Q: The target is a protein from the Terrabacteria group containing a co-chaperone DjlA N-terminal domain, and the binder is a nanobody.

Target: MLLSLLTRKEKLKFLDLVMHMVAVDGEPTEIEQRLLNIMLAEVGDSIIKEYTFTLSENLEETVNYFREASQSVKNIVYLSLLKVTMMDDFYNTTEHIFLEEMRLEFSISDFKKKQLMRLVYNERDLRERAKRVVSN

Starting nanobody: QVQLVETGGGLVQAGGSLRLSCAASGNIRSLYVMGWFRQAPGKQRELVAAIGYLGVTYYADSVKGRFTISRDNTKGSVYLQMNSLKPEDTAVYYCAANALDPDGSYRQYWGRGTQVTVSS

Computed backbone of the complex, before any changes:
């Protein structure tokens, strides 16, 4: 996963951003479980031990951290947010609005968004094929 | 913590217009998504429109092109301009908002609702 290309501080701020996105319409325990699944899959145990699952700053402050980041970092963060929302095949309006606002904040064009979404769909399709192959 | 109060409901003839307002009080800097739901008698509550902090909007298909949502982040207010009203739009309209509470969790807050009645 491309999250390994981020610095430790970028990974922690990414988790804050995911926590904002997931927490908007979820219960705290569900939020923590979703974040834990992401962290185990993408960021590693040392980050998990450091992260406190407590939002201490508002969304604008968290987004402001990434505004000065390279476009590559912004693209990686946005791709990772897409994967979080598409992992469970869940869609809700609040997460949709959040993602679209992050796209605009990160200066990601409609064309780039489509490219990144295709990567997420392709990865999901490969995972589903693999599940079917190993089940028989 | 946030309180939401709706105003602007009432009786209007079909084809008319109404503007709903919702004022938040309390920690208005904690607001993120704001929106409007409606519930007609005997039906489930449905999302009508929503708006993010940066102005990204959502509209239910039944109201696209007729309703416009907007917000004033400084006042913590959200508005619903309803044009070309139909009898099917008759419902109690509820303001809703997601807000980050001091304990670090987002919560959804609801107003008491305002009646909109569209006569034929």
């Amino acid at each position: 996963m491309l999250l390994s290309l981020l610095t430790r501080k970028e990974k922690l701020k990414f988790l804050d951003l995911v926590m904002h996105m997931v927490a908007v319409d979820g219960e705290p325990t569900e939020i923590e479980q979703r974040l834990l699944n992401i962290m185990l899959a993408e960021v590693g145990d040392s980050i998990i031990k450091e992260y406190t699952f407590t939002l201490s700053e508002n969304l604008e402050e968290t987004v402001n951290y990434f505004r000065e980041a390279s476009q590559s970092v912004k693209n990686i963060v946005y791709l990772s947010l897409l994967k979080v929302t598409m992992m469970d095949d869940f869609y809700n309006t609040t997460e949709h609005i959040f993602l679209e606002e992050m796209r605009l904040e990160f200066s990601i064009s409609d064309f780039k968004k489509k490219q990144l979404m295709r990567l997420v769909y392709n990865e999901r399709d490969l995972r589903e094929r693999a599940k079917r192959v190993v089940s028989n | 913590q946030v309180q939401l109060v709706e105003t602007g409901g009432g009786l209007v003839q079909a084809g008319g217009s109404l503007r709903l307002s919702c004022a938040a009080s309390g920690n208005i800097r904690s607001l993120y998504v704001m929106g409007w739901f409606r519930q007609a008698p005997g039906k489930q509550r449905e999302l009508v429109a929503a708006i993010g902090y940066l102005g990204v909007t959502y509209y239910a298909d039944s109201v696209k092109g007729r309703f416009t949502i907007s917000r004033d982040n400084t006042k913590g207010s959200v508005y619903l301009q309803m044009n070309s009203l139909k009898p099917e739009d008759t419902a109690v309209y509820y303001c809703a908002a997601n807000a980050l509470d001091p304990d670090g969790s987002y919560r959804q807050y609801w107003g008491r609702g305002t009646q909109v009645t569209v006569s034929s």

Where do they meet?

A: At a mostly helical site. The nanobody's CDR1 loop touches target Val24, Leu59 and the helix around Ile97. CDR2 follows that helix, hydrogen-bonding through its backbone to target Glu101, while CDR3 reaches target His20 and the loop residue Leu55. Numbering is sequential along each chain, without an antibody scheme. Every structure and binding outcome here is computed from a model rather than measured.

Q: Binder Tyr106, in CDR3, hydrogen-bonds to target His20 and rests against His20, Ala23 and Val24. Tyr106Ile would impair predicted recognition. True?

A: True, recognition is predicted to weaken. Isoleucine touches target Ala23 and Leu55 but lacks a hydroxyl for His20. Binder Tyr32 takes over that bond, giving up target Phe98 and Glu101, and binder Arg29 bonds to the target's Leu55 backbone. Apparently the gains don't cover the losses.

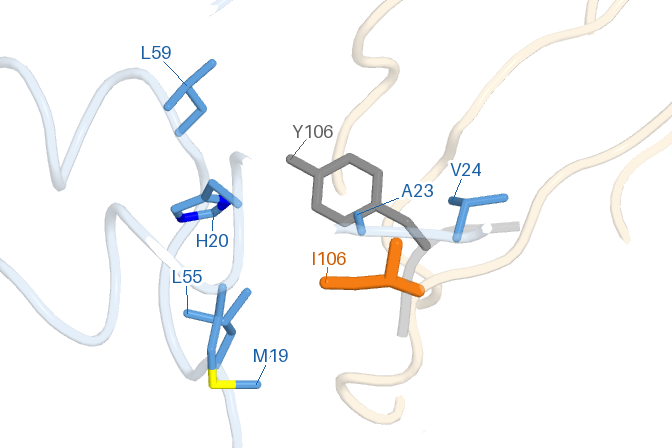
Tyr106Ile near target His20, Ala23 and Val24, with the old side chain gray, the new one orange and target residues blue. Dashes in these pictures mark polar contacts in a single prediction; the description keeps to bonds found in a majority of the models.

Q: In CDR1, Val33 contacts target Thr94 and Ile97; in CDR3, Gly104 grazes target Met19 and Leu55. Would you keep a Val33Tyr, Gly104Tyr candidate or drop it?

A: Keep it; predicted binding improves, making this the parent sequence. Tyr33 retains valine's partners, while Tyr104 lies along target Leu55, Ser56 and Glu57 and hydrogen-bonds to the Ser56 backbone. Covering that loop plausibly helps, though either swap could contribute.

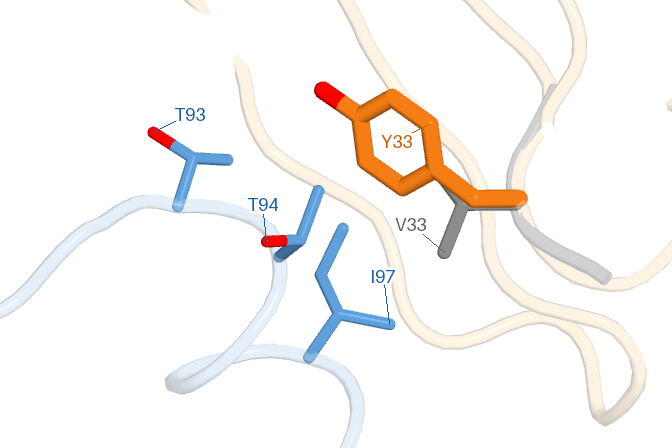
Val33Tyr beside target Thr93, Thr94 and Ile97.

Q: Gly52, in CDR2, only brushes target Ile97 and Glu101. Does Gly52His reduce predicted affinity?

A: Yes, sharply, and no reliable binding arrangement emerges. A ring here may crowd the target helix where the CDR2 backbone approaches Glu101.

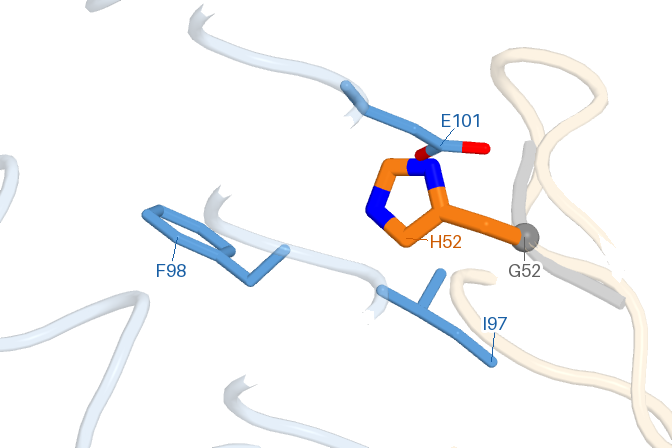
Gly52His overlaid on the parent's pose, near target Ile97, Phe98 and Glu101.

Q: Gly52Arg replaces the same glycine, and Leu100Gln changes a CDR3 residue that skims target His20, Glu57 and Asn58. Together they would impair recognition. True?

A: True, the predicted loss is large, and the nanobody's placement is uncertain. Arginine may be too bulky, but this pair can't separate the two effects.

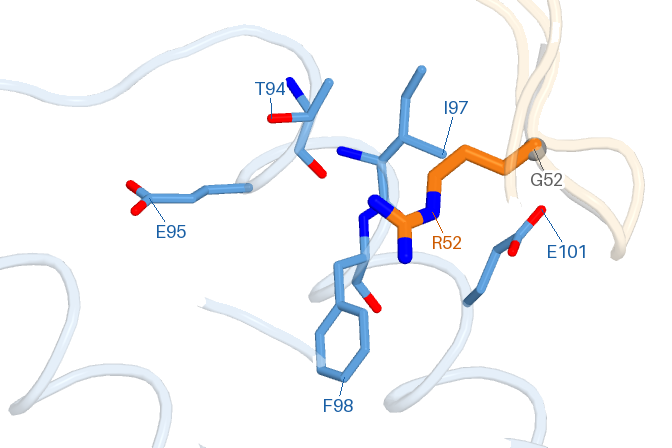
Gly52Arg overlaid on the parent's pose, near target Thr94, Ile97 and Glu101.

Q: Would you keep or drop Gly52Leu with Tyr104Leu, replacing both that glycine and the ring along the target's Leu55 loop?

A: Drop it; modelled binding suffers badly, leaving no trustworthy contacts to inspect. Crowding in CDR2 and reduced loop coverage are both possible.

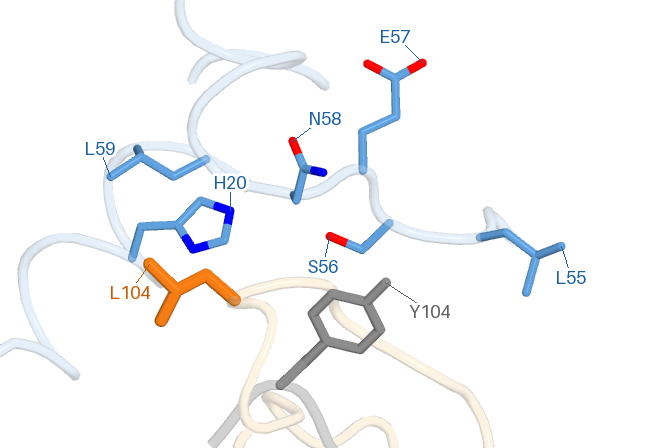
Tyr104Leu with target Leu55, Ser56 and Glu57.

Q: Binder Tyr32 now rests on target Leu59. Val56, in CDR2, contacts target Ile97, Glu100 and Glu101, its backbone bonding to Glu101. Does Tyr32Trp with Val56Ala reduce affinity?

A: Yes, predicted affinity falls steeply, with no convincing complex. One side chain grows and the other shrinks, and either could spoil the fit.

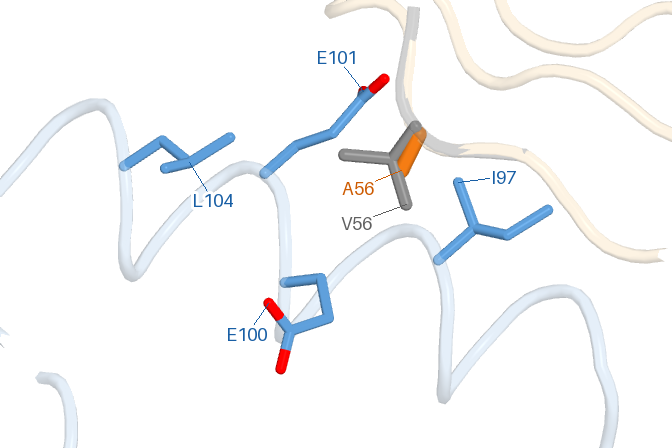
Val56Ala overlaid on the parent's pose, near target Ile97, Glu100 and Glu101.

Q: Val56Ala alone, trimming that contact with the target helix, would impair recognition. True?

A: True, severely in the prediction, and again the placement is unreliable. Valine's branched, nonpolar side chain probably supplies packing that steadies the backbone bond to target Glu101, which alanine is too short to provide.

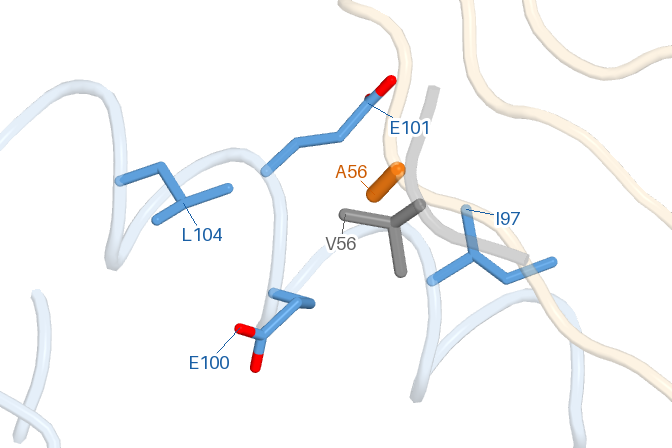
Val56Ala with target Ile97, Glu100, Glu101 and Leu104.

Q: Binder Tyr104 spans target Leu55 through Glu57. Would you keep Tyr104Ile or drop it?

A: Drop it; expected binding is far weaker. Isoleucine makes no consistent contact with the target, suggesting that hydrophobicity can't replace tyrosine's reach and flat face.

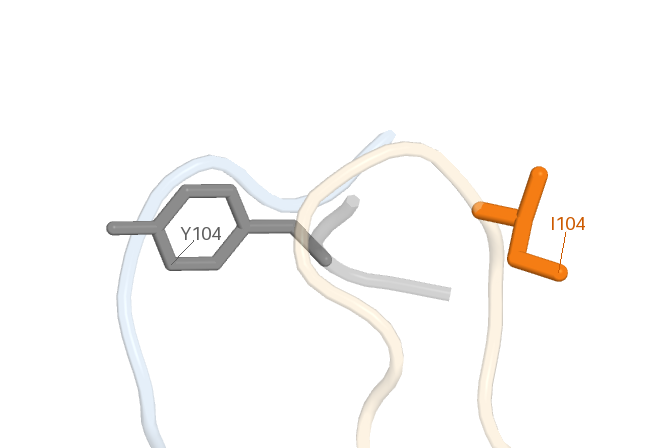
Tyr104Ile, with the parent binder overlaid on the candidate's pose.

Q: Does Tyr104Glu, putting an acid against that same target loop, reduce affinity?

A: Yes, greatly, according to the model. Glutamate touches target Thr54 and Leu55, losing Ser56 and Glu57. It offers no ring, and its charge may be unwelcome near Glu57.

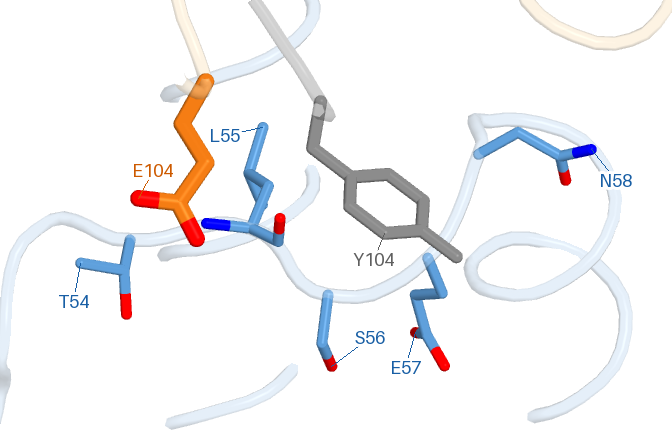
Tyr104Glu with target Thr54, Leu55, Ser56 and Glu57.

Q: Leu100Lys adds a charge where leucine lightly meets target His20, Glu57 and Asn58, and Tyr104Gly removes the ring from the target loop. The pair would impair recognition. True?

A: True, predicted recognition is much poorer, with no dependable pose. Losing the ring is a plausible cause, but lysine's share is unknown.

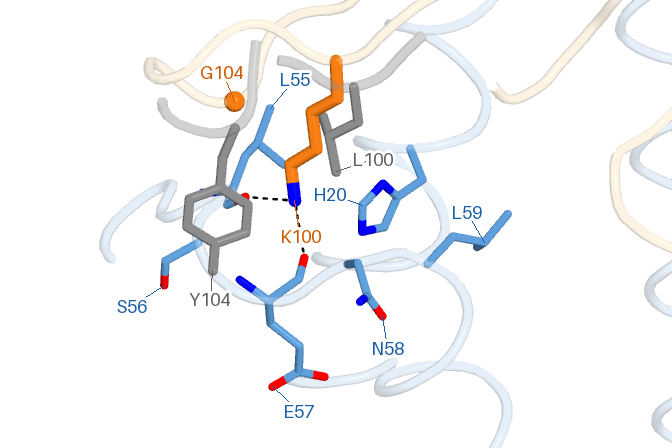
Leu100Lys and Tyr104Gly with target His20 and Leu55 through Leu59.

Q: Would you keep or drop Leu100Tyr, which enlarges that lightly engaged leucine?

A: Drop it; predicted binding suffers heavily. The tyrosine settles against target Asn58, a contact that doesn't explain so large a loss.

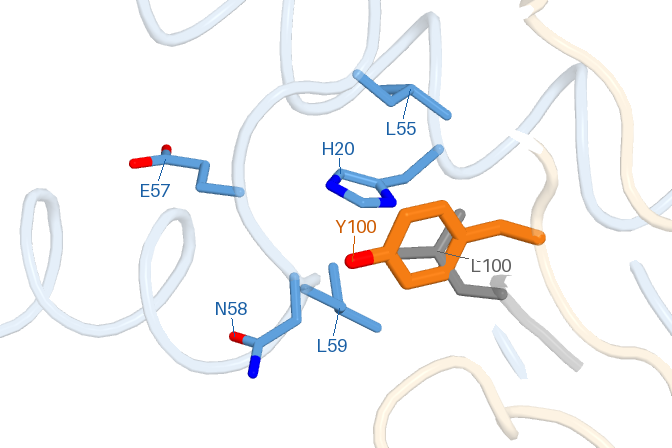
Leu100Tyr near target His20, Glu57 and Asn58.

Q: Does Gly52Gln, adding a neutral, flexible side chain beside target Ile97 and Glu101, reduce affinity?

A: Yes, the computed drop is large, and no clear docking emerges. With histidine also poorly tolerated, limited room seems the likeliest reason.

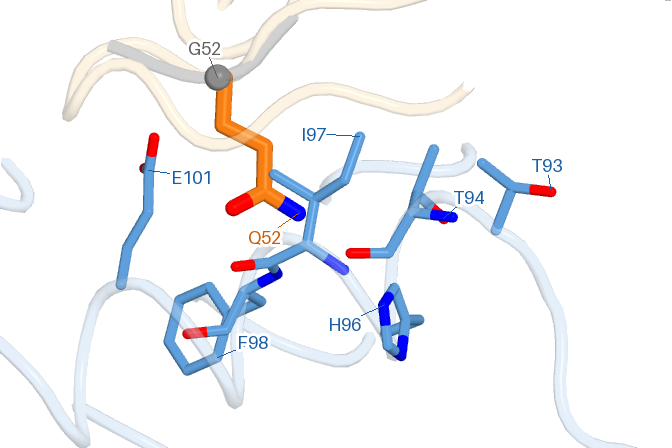
Gly52Gln overlaid on the parent's pose, near target Thr94, Ile97 and Glu101.

Q: Binder Tyr33 covers target Thr94 and Ile97, and binder Val56 meets target Ile97, Glu100 and Glu101. Tyr33Arg with Val56Ile would impair recognition. True?

A: True, by a wide predicted margin, and the contacts are uncertain. A charge may suit target Ile97 less well than valine or tyrosine does, though neither swap is isolated here.

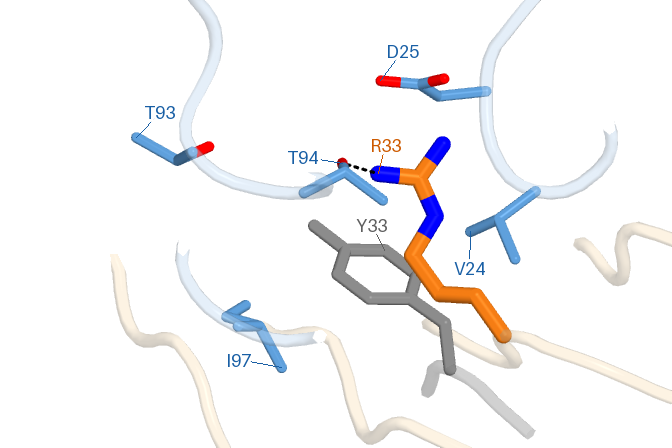
Tyr33Arg near target Val24, Thr94 and Ile97.

Q: Tyr104His puts a smaller ring where tyrosine bonds to the target's Ser56 backbone. Keep it or drop it?

A: Drop it; modelled binding suffers, though less than with isoleucine or glutamate. Histidine touches target Thr54 and bonds to the Leu55 backbone, while binder Tyr58 and Leu100 gain contact with target Ile97 and Leu55, respectively. A polar ring may partly substitute for tyrosine.

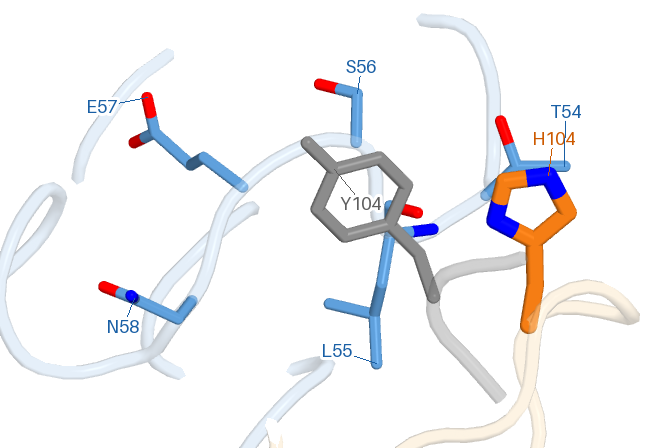
Tyr104His with target Thr54, Leu55 and Ser56.

Q: Does Gly52Arg alone, placing a positive charge where glycine grazes target Ile97 and Glu101, reduce affinity?

A: Yes, predicted affinity plunges, without a credible bound structure. Lack of space probably outweighs any attraction to the glutamate.

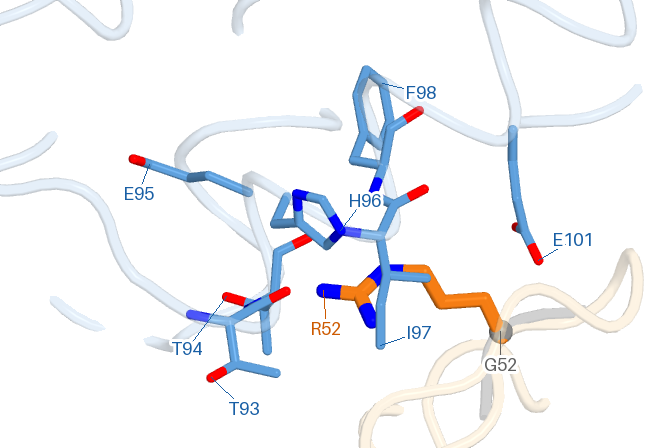
Gly52Arg overlaid on the parent's pose, near target Ile97, Phe98 and Glu101.

Q: Tyr32Gln, replacing the CDR1 ring against target Leu59, would impair recognition. True?

A: True, the model predicts a major loss. Glutamine scarcely reaches Leu59, and its polar amide is probably a poor cover for this hydrophobic patch.

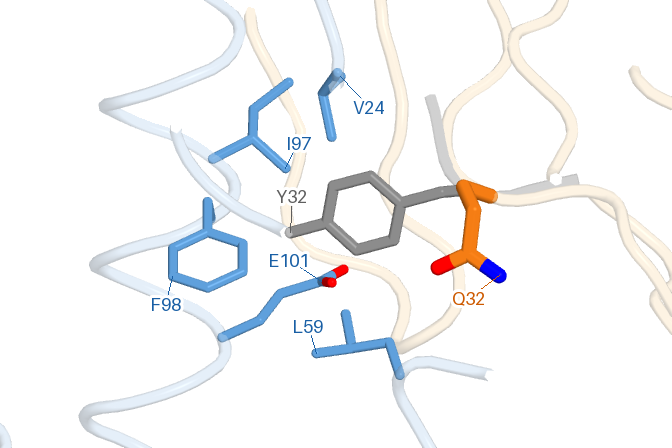
Tyr32Gln near target Val24, Leu59 and Phe98.

Q: Leu54, in CDR2, touches target Glu101 and Glu105, with a backbone bond to Glu101. Would you keep Leu54Phe or drop it?

A: Keep it; predicted binding improves, and it becomes the parent sequence. Phenylalanine preserves those contacts and adds target Leu59, Glu60, Val63 and Met102. Neighbouring binder Tyr53 also gains packing and a hydrogen bond with target Glu60. The phenyl ring appears to fill a partly hydrophobic groove between helices.

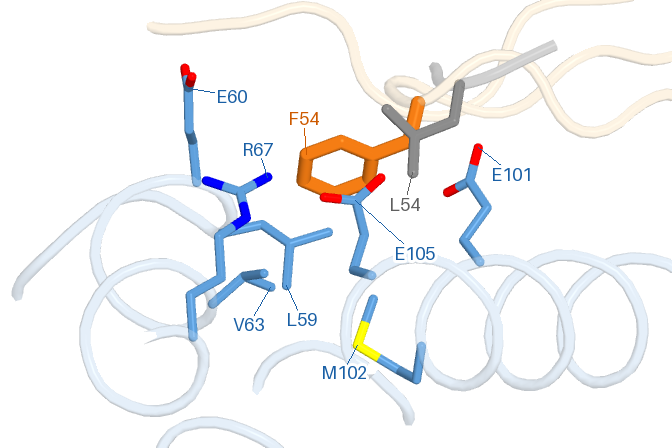
Leu54Phe among target Leu59, Glu60, Val63, Glu101, Met102 and Glu105.

Q: In this parent, Val56 still contacts target Ile97, Glu100 and Glu101, and Tyr104 lies along target Leu55 through Glu57. Does Val56Ile with Tyr104Glu reduce affinity?

A: Yes, predicted affinity falls. Ile56 keeps valine's contacts and adds target Leu104, but the binder's Glu104 touches only target Thr54. Lost loop coverage is the likelier cause, given how Tyr104Glu fares alone; isoleucine's own effect remains unknown.

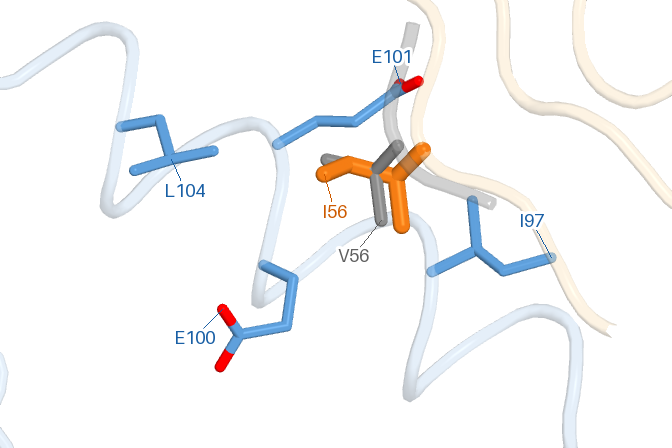
Val56Ile with target Ile97, Glu100, Glu101 and Leu104.

Q: Which design comes out best overall?

A: The one carrying Val33Tyr, Leu54Phe and Gly104Tyr. It is predicted to bind better than the starting nanobody, with moderate confidence in its modelled interface.

Its sequence: QVQLVETGGGLVQAGGSLRLSCAASGNIRSLYYMGWFRQAPGKQRELVAAIGYFGVTYYADSVKGRFTISRDNTKGSVYLQMNSLKPEDTAVYYCAANALDPDYSYRQYWGRGTQVTVSS

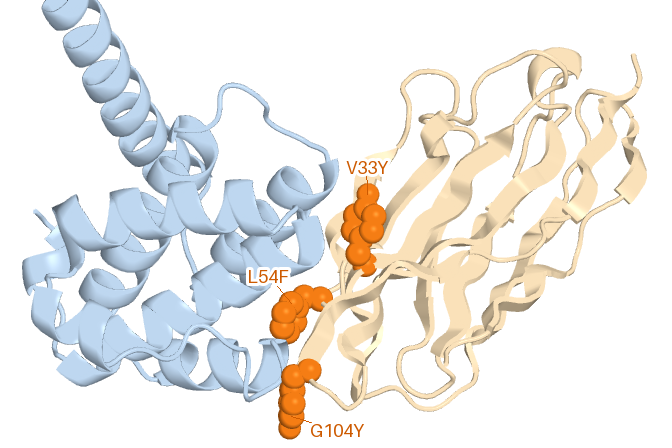
The whole final complex, with the target pale blue, the binder pale orange and side chains that differ from the start as orange spheres.

Q: What does this target want from a binder?

A: The predictions favor aromatic rings around a close-fitting CDR2. Binder Phe54 reaches between the helices near target Val63 and Met102, binder Tyr104 covers the target's Leu55 loop, and binder Tyr106 bonds to target His20. In CDR1, Tyr32 covers target Val24 and Leu59, while Tyr33 sits on target Thr94 and Ile97, although its separate benefit is unproven.

They also favor keeping the backbone of binder residues 53 to 56 bonded to target Glu101, with glycine at 52 and a branched, nonpolar valine at 56. They argue against bulky side chains at binder position 52, alanine at 56, glutamine at 32, tyrosine at 100, and giving up the tyrosine at either 104 or 106.